A phenylalanine lay on a helical surface of the target, a DUF222 domain-containing protein from Demequina, amid nonpolar side chains and a scattering of acidic ones. The binder facing this site was an antibody Fv. All structures and binding effects described here were computed, and none was measured.

Target sequence: MGLERTHREVIRLRAEYRQEPRAGALRLAQQLSWYSMELALAKQYDKSEQAWAEAFDVARHVLDEGGPTQYERTELIRIGVGAARAMRMVGLEAEATAVVEETELQYAKLVATAEDPTMVLAIRGAILGVRAEACREHGDRAGEIDVLCESVLEMLAGSEASPQIIGSMLRDPLRHLHDLLTEDAAR

Starting design: VH: QVQLVESGGGVVQPGRSLRLSCAASGFTFFLHSMHWVRQAPGKGLEWVAVILAAGNKTYSVDSVKGRFTISRDNSKNTLFLQMNSLRAEDTAVYYCAKQRSMREKDYGLDVWGQGTTVTVSS VL: QSVLTQPPSVSAAPGQKVTISCSGSSSNIGSNGASWYQQLPGTAPKLLIYDNDERASGIPDRFSGSKSGTSTTLGITGLQTGDEADYYCGTWDSSLNAGVFGGGTKLTVL

Predicted complex (target, then binder):
Amino acid sequence: MGLERTHREVIRLRAEYRQEPRAGALRLAQQLSWYSMELALAKQYDKSEQAWAEAFDVARHVLDEGGPTQYERTELIRIGVGAARAMRMVGLEAEATAVVEETELQYAKLVATAEDPTMVLAIRGAILGVRAEACREHGDRAGEIDVLCESVLEMLAGSEASPQIIGSMLRDPLRHLHDLLTEDAAR
Amino acid sequence: QVQLVESGGGVVQPGRSLRLSCAASGFTFFLHSMHWVRQAPGKGLEWVAVILAAGNKTYSVDSVKGRFTISRDNSKNTLFLQMNSLRAEDTAVYYCAKQRSMREKDYGLDVWGQGTTVTVSS
Amino acid sequence: QSVLTQPPSVSAAPGQKVTISCSGSSSNIGSNGASWYQQLPGTAPKLLIYDNDERASGIPDRFSGSKSGTSTTLGITGLQTGDEADYYCGTWDSSLNAGVFGGGTKLTVL
Repeated sequence: MGLERTHREVIRLRAEYRQEPRAGALRLAQQLSWYSMELALAKQYDKSEQAWAEAFDVARHVLDEGGPTQYERTELIRIGVGAARAMRMVGLEAEATAVVEETELQYAKLVATAEDPTMVLAIRGAILGVRAEACREHGDRAGEIDVLCESVLEMLAGSEASPQIIGSMLRDPLRHLHDLLTEDAAR
Repeated sequence: QVQLVESGGGVVQPGRSLRLSCAASGFTFFLHSMHWVRQAPGKGLEWVAVILAAGNKTYSVDSVKGRFTISRDNSKNTLFLQMNSLRAEDTAVYYCAKQRSMREKDYGLDVWGQGTTVTVSS
Repeated sequence: QSVLTQPPSVSAAPGQKVTISCSGSSSNIGSNGASWYQQLPGTAPKLLIYDNDERASGIPDRFSGSKSGTSTTLGITGLQTGDEADYYCGTWDSSLNAGVFGGGTKLTVL
């Protein structure tokens, strides 16, 4: 099973982390987040929660010990986005919301360090995607439209240096907005 | 090292207010529901309130509803209890406690602070 | 007074076994996981058992928990003088939307 393979990799990375905590923290946190998702899909919810808690506890070493590199912060944000989706899927709504709020704080710090606008916009789009999904799951259609519009507007205000990359990032939020508006008209 | 440290207790007159704080460290604070539990002198434990991870949902015991407000600041790893209109029966040691499970309403409390003492007397 | 009912005291000799009962209802122990706490004199409570029968980290296996219907039981074998403490059961009550504790049981080791 894929679950057994992922668990063995967690064990291996945990050993590396014990040897060099700061250097091993990100890899272990990434693997634990994947393992937690597989555990949730297998309906092993208590083990999934423990793996998420460990992932975030390990990730604190990246945040606490002199701060992350821009790459490390980007990967912590991707972990947060994935965690929020997984937690919502299994009914951990308050926890998913808290994770998104923490991820927004990390995004603000990434922006403050004069980051490449194209990379920053991709990460922002991922965060706003999770927020839009939360609105949809609560039946908040107006909030979902607002978040998708915010995503589009931020991408349009982005760097002129990468218009083709930014254009491709716009496809999904624009398609989603179109689907919402046409679903409403078809009623 | 997982640790909870309460502060803000003291001696106050009935009808006054106090704000308790609980500083958390050694774990990922924003993932966990957080609780206040109190213990009057010579008495048993009484659950007071809980606040969920996002801080948007709270529950409290009926005897404190309308008077006590639990809140949290996840950016500062801090839990609060605002206690208004204090009464003599609110005299107790107040403990901050961490919920073990992320599941709503699974209230095994695996980490406790040492407590802070609130005395309400004239 | 307490939503959950515990005997006020129990006693036994060192080396013996004791059980502490906790009686609730369908809205609390009957529907939600029960936990047990030890409070040594002058200290904060410590989690012993969660989710009816799971031992907390670092708790020796001579402590055990069980649940039957609307009641939960803490078992302690091989009693030691250091086990002399107050013991509380706790859970969530779905009709009150509140956490609830038993009134506590004082264990004396004679």

Binder residues carry the prefix H: or L: for the heavy or light chain, and target residues carry none. Numbering runs sequentially along each chain and follows no antibody scheme.

In the starting model, CDR-H1 lay against that phenylalanine, F56, and its neighbor D57. CDR-H2 met the helix bearing A94, while CDR-H3 reached from the acidic D46 and E49 to the nonpolar M87 and L92.

## Mutant 1: H:G26Y/H:A54I

Two small residues were enlarged. H:G26 in CDR-H1, which had only grazed R60, became tyrosine, and H:A54 in CDR-H2, which had rested against A94 and T97, became isoleucine.

The predicted effect was strongly negative, and the start remained the working design. No reliable binding arrangement emerged. Crowding at either position was a possible cause, but the two edits could not be judged separately.

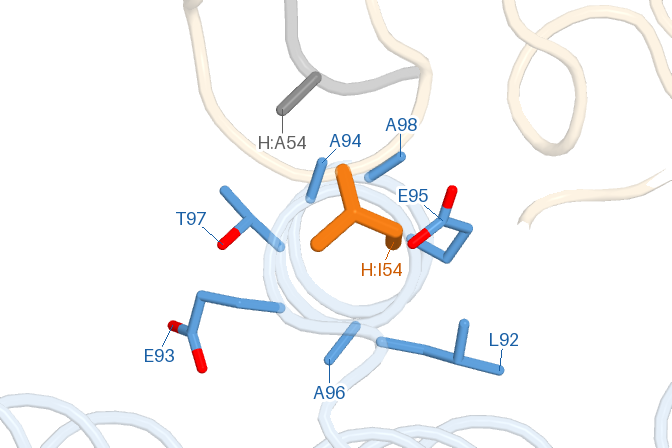
H:A54I is laid onto the earlier pose near A94, T97 and A98, with the old side chain gray, the new one orange and target residues blue. Dashes in these pictures mark polar contacts in a single prediction; the text goes by what most predictions agree on, which may be fewer bonds.

## Mutant 2: H:L52M/H:S101P

Methionine replaced H:L52, which had touched A94, and proline replaced H:S101 in CDR-H3, which had formed a hydrogen bond with E49.

This mutant came out far behind in the prediction, with its position on the target uncertain. Proline lacks both a hydroxyl and a backbone NH, so it may have broken the link to E49 or bent the loop. The methionine could also have contributed.

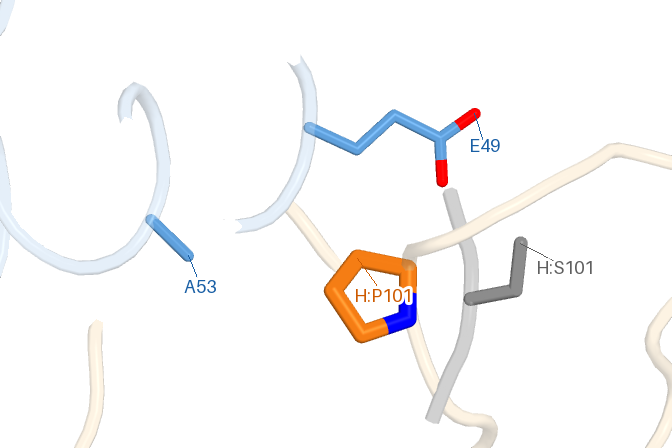
H:S101P is superimposed on the earlier pose beside E49 and A53.

## Mutant 3: H:G26Y/H:F30M

Tyrosine again replaced H:G26 near R60, this time with methionine in place of H:F30. The ring of H:F30 had nestled among F56, A98, V99 and E102.

The pair had a large negative predicted effect and gave no dependable model of the complex. A flexible methionine may have bridged those helical surfaces less well than a flat ring, although H:G26Y, shared with the first mutant, was also suspect.

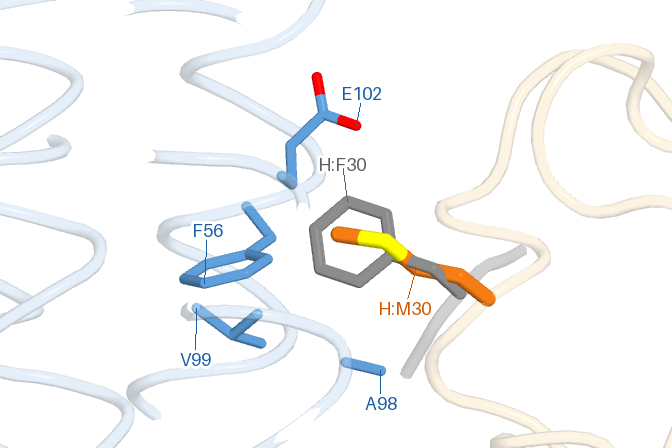
H:F30M is shown with F56, A98, V99 and E102.

## Mutant 4: H:F27H/H:M102R

H:F27, in light contact with D57 and R60, became histidine, and H:M102 became arginine. The methionine had lain against E49, A53, M87, L92 and E95, with its backbone hydrogen-bonded to E49.

The prediction put this mutant far behind the working design and left its contacts unresolved. Despite the nearby acids, arginine may have paid heavily for shedding water beside M87 and L92. Losing H:F27 could separately have disturbed the shape of CDR-H1.

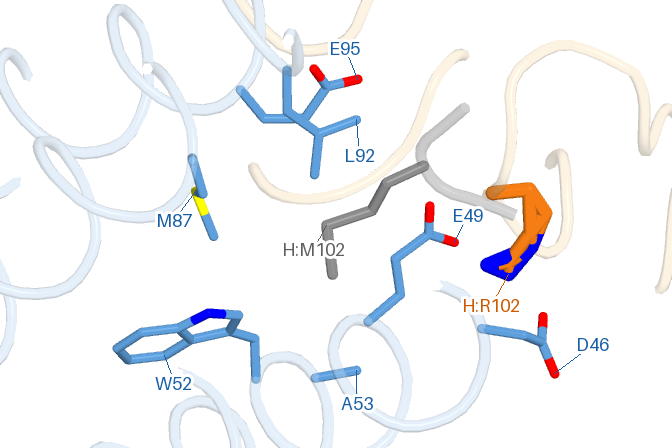
H:M102R is overlaid on the earlier pose among E49, A53, M87, L92 and E95.

## Mutant 5: H:L31R

A single edit put arginine in place of H:L31, the CDR-H1 leucine that had leaned on F56.

Its predicted effect was sharply negative, and the Fv could no longer be placed with confidence. Here the loss belonged to one edit. The likely explanation was that the ring of F56 suited a compact hydrocarbon partner much better than a long, charged one.

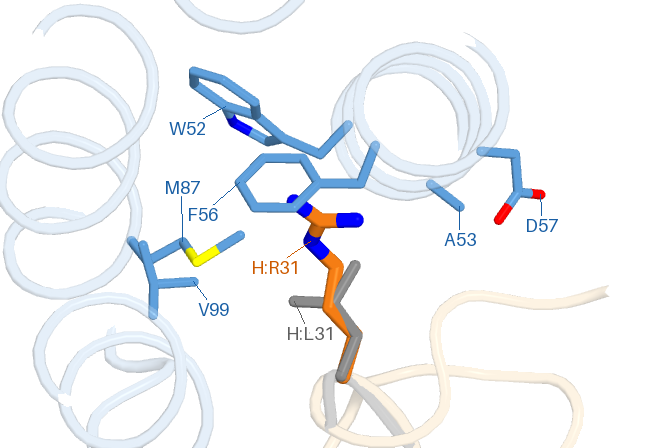
H:L31R is set onto the earlier pose near W52, F56 and D57.

## Mutant 6: H:A54M/H:M102K

H:A54, next to A94 and T97, became methionine. H:M102, whose neighbors included E49, M87 and L92, became lysine.

Together they came out far behind in the prediction, without a trustworthy bound structure. Like arginine, lysine would have brought a charge into a partly nonpolar hollow. That was a plausible cost, though inseparable from the added bulk at H:54.

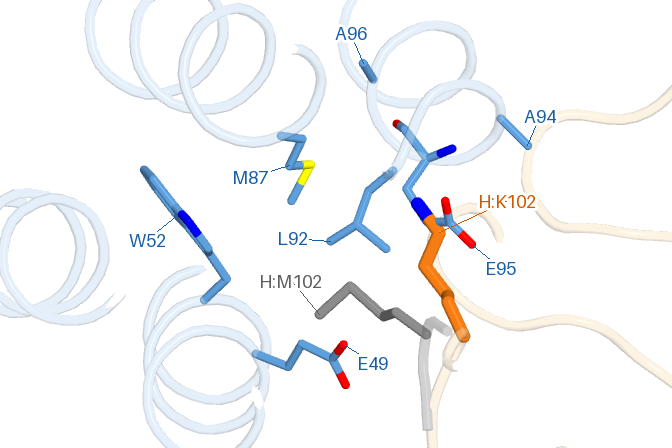
H:M102K is laid over the earlier pose with E49, M87, L92 and E95.

## Mutant 7: H:T28L/H:M102H

Leucine replaced H:T28 in CDR-H1, and histidine replaced H:M102 beside M87 and L92. The threonine had touched F56 and hydrogen-bonded to the backbone of F56 and D57 and to the D57 side chain. Its own backbone had also bonded to D57.

A strongly negative predicted effect followed, and no new contacts could be assigned. Leucine had no hydroxyl to offer, and histidine was more polar and less pliable than methionine. Either change might have been enough.

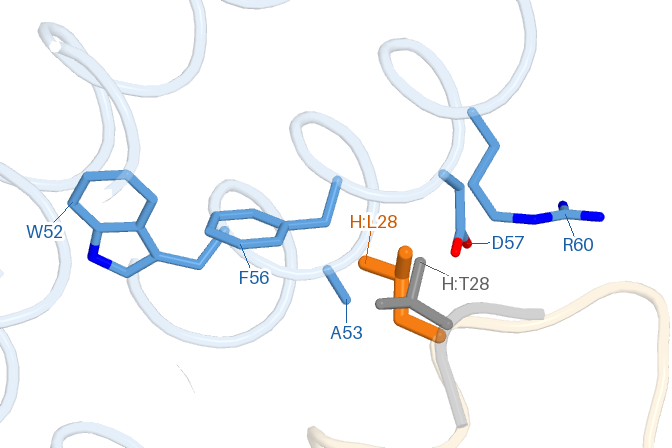
H:T28L is superimposed on the earlier pose next to F56, D57 and R60.

## Mutant 8: H:G26M/H:F27Y

Adjacent CDR-H1 residues changed, H:G26 to methionine and H:F27 to tyrosine. Both had brushed R60, and H:F27 had also skimmed D57.

In the prediction the mutant came out far behind, with no settled orientation on the target. Such faint original contacts did not explain the size of the loss. One or both residues may instead have shaped the loop that presented H:T28, H:F30 and H:L31.

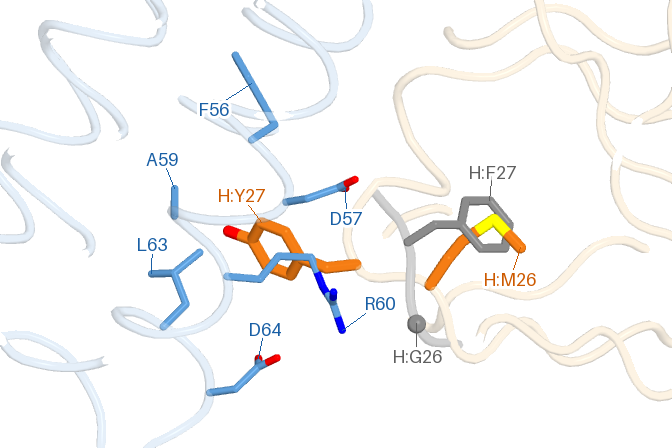
H:G26M/H:F27Y is overlaid on the earlier pose near D57, R60, L63 and D64.

## Mutant 9: H:G26E/H:M102H

Glutamate replaced H:G26 at the fringe of R60, while histidine again replaced H:M102 among E49, M87 and L92.

The predicted effect was large and negative, so the start was still the working design. The complex was too uncertain to show whether glutamate reached R60. Every mutant that altered H:G26 or H:M102 had fared badly, suggesting that both mattered, although neither had been changed alone.

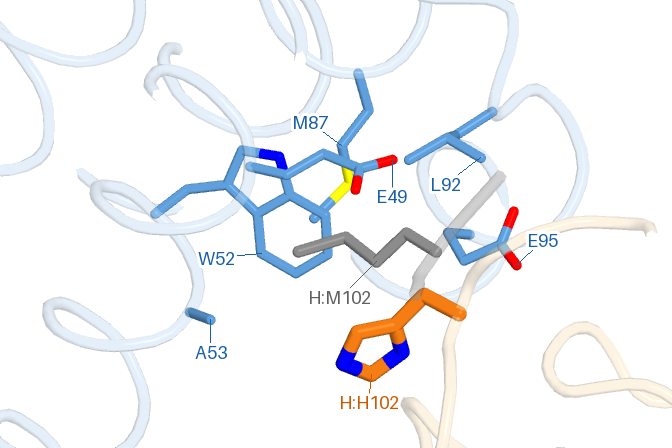
H:M102H appears with E49, A53, M87, L92 and E95.

## Mutant 10: H:D106K

This edit reversed a charge in CDR-H3, turning H:D106 into lysine. The aspartate had made no lasting contact with the target.

The mutant came out ahead in the prediction and became the working design. The lysine had no steady partner either, and L:D51 in CDR-L2 now sat near the like-charged D46, so direct contacts did not account for the gain. Trading a negative charge for a positive one probably suited the acidic surface at longer range.

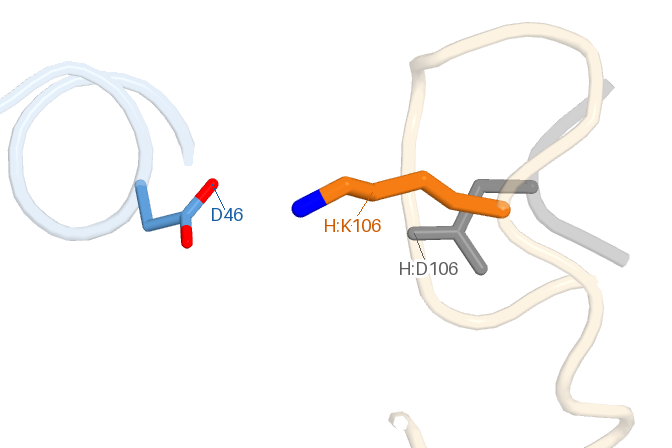
H:D106K is shown with D46.

## Mutant 11: H:T28Q

With H:K106 carried forward, glutamine replaced H:T28, the residue that had touched F56 and hydrogen-bonded to F56 and D57.

This edit alone had a strongly negative predicted effect, leaving no credible pose, and it was dropped. Glutamine can form hydrogen bonds, but its polar group sits farther from the backbone. The position appeared to need the short reach of a hydroxyl.

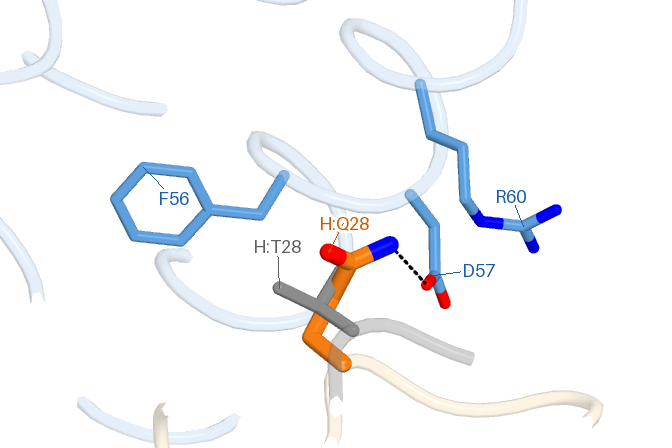
H:T28Q is drawn beside F56, D57 and R60.

## Mutant 12: H:L52E/H:N56K

Opposite charges entered CDR-H2. H:L52, which had rested on A94, became glutamate, and H:N56, which had scarcely reached A94, became lysine.

The predicted effect was positive, and both edits joined the working design. H:E52 kept the contact with A94, while H:K56 lightly touched T97 and E101. Elsewhere, H:K106 now lay against D46, with which it formed a salt bridge. Attraction between H:K56 and E101 may have helped, as may the closer fit of CDR-H3, but neither edit could be credited alone.

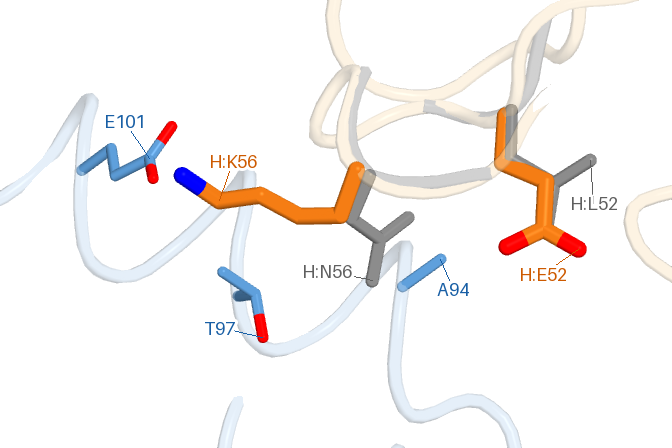
H:L52E/H:N56K is shown with A94, T97 and E101.

## Mutant 13: H:A54N

Asparagine replaced H:A54, which in the working design sat against A94, T97 and A98.

The mutant came out about level in the prediction, and alanine was retained. Asparagine touched the same residues. At D46, H:R100 regained a salt bridge it had made in the starting design, H:K106 lost its own, and L:D51 was no longer close. H:54 evidently had room for a modest polar side chain, with no clear benefit.

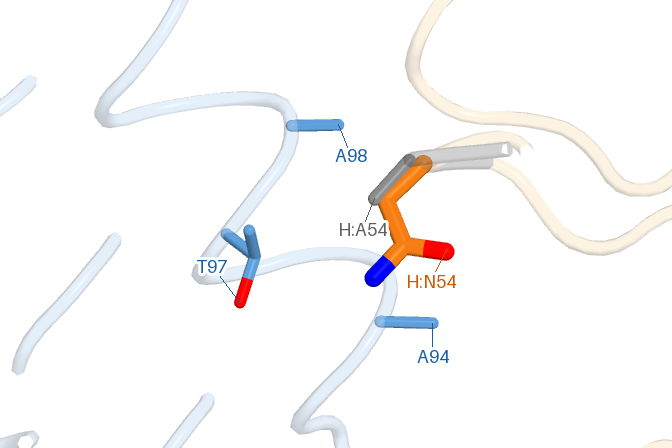
H:A54N appears against A94, T97 and A98.

## Mutant 14: H:T28S/H:K106H

Serine replaced H:T28, the hydrogen-bonding partner of F56 and D57. Histidine replaced H:K106, which had lain against D46 in a salt bridge.

The pair came out ahead in the prediction and was kept. H:S28 preserved the threonine's contacts, suggesting that the hydroxyl mattered and the methyl group was dispensable. H:H106 only grazed D46, and H:R100 took up the salt bridge. A similar exchange had brought no gain with H:A54N, so the contacts did not fully explain the improvement or show which edit supplied it.

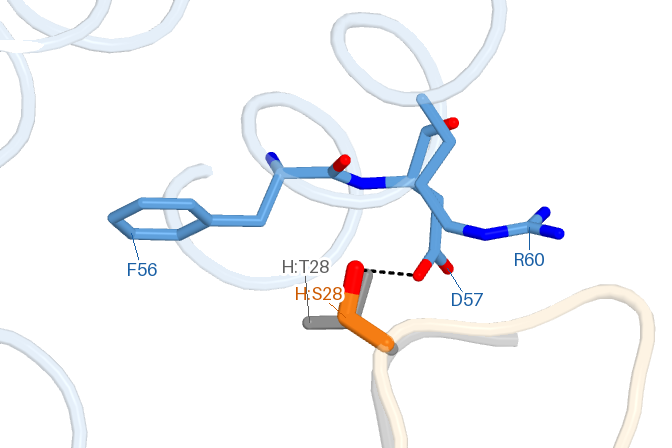
H:T28S is drawn with F56, D57 and R60.

## What the predictions favored

The best design overall was mutant 14, which differed from the start by H:T28S/H:L52E/H:N56K/H:D106H. It came out far ahead of the start in the prediction, with a confidently modelled interface.

Final design: VH: QVQLVESGGGVVQPGRSLRLSCAASGFSFFLHSMHWVRQAPGKGLEWVAVIEAAGKKTYSVDSVKGRFTISRDNSKNTLFLQMNSLRAEDTAVYYCAKQRSMREKHYGLDVWGQGTTVTVSS VL: QSVLTQPPSVSAAPGQKVTISCSGSSSNIGSNGASWYQQLPGTAPKLLIYDNDERASGIPDRFSGSKSGTSTTLGITGLQTGDEADYYCGTWDSSLNAGVFGGGTKLTVL

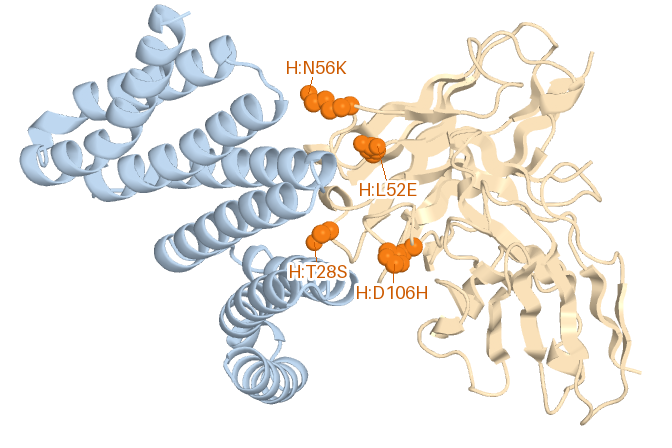
The whole final complex is shown with the target pale blue, the binder pale orange and the side chains that differ from the start as orange spheres.

The heavy chain carried the interface. Around F56 and D57, the predictions favored a short hydroxyl side chain at H:28, backed by nonpolar H:F30 and H:L31. In CDR-H3 they favored a flexible, nonpolar H:M102 against M87 and L92, flanked by H:R100 and H:R103 in salt bridges with D46 and E49, though those arginines were never varied.

In CDR-H2, small residues at H:53 and H:54 fitted the helix from A94 to A98, asparagine was tolerated at H:54, and H:E52 with H:K56 was favored as a pair. H:106, near the acidic D46, did better without a negative charge.

The clearest things to avoid were arginine at H:31 and the longer glutamine at H:28. On the weaker evidence of paired edits, the predictions also disfavored replacing H:G26, H:F27 or H:F30, adding nonpolar bulk at H:54, placing proline at H:101, and putting a charged or polar side chain at H:102.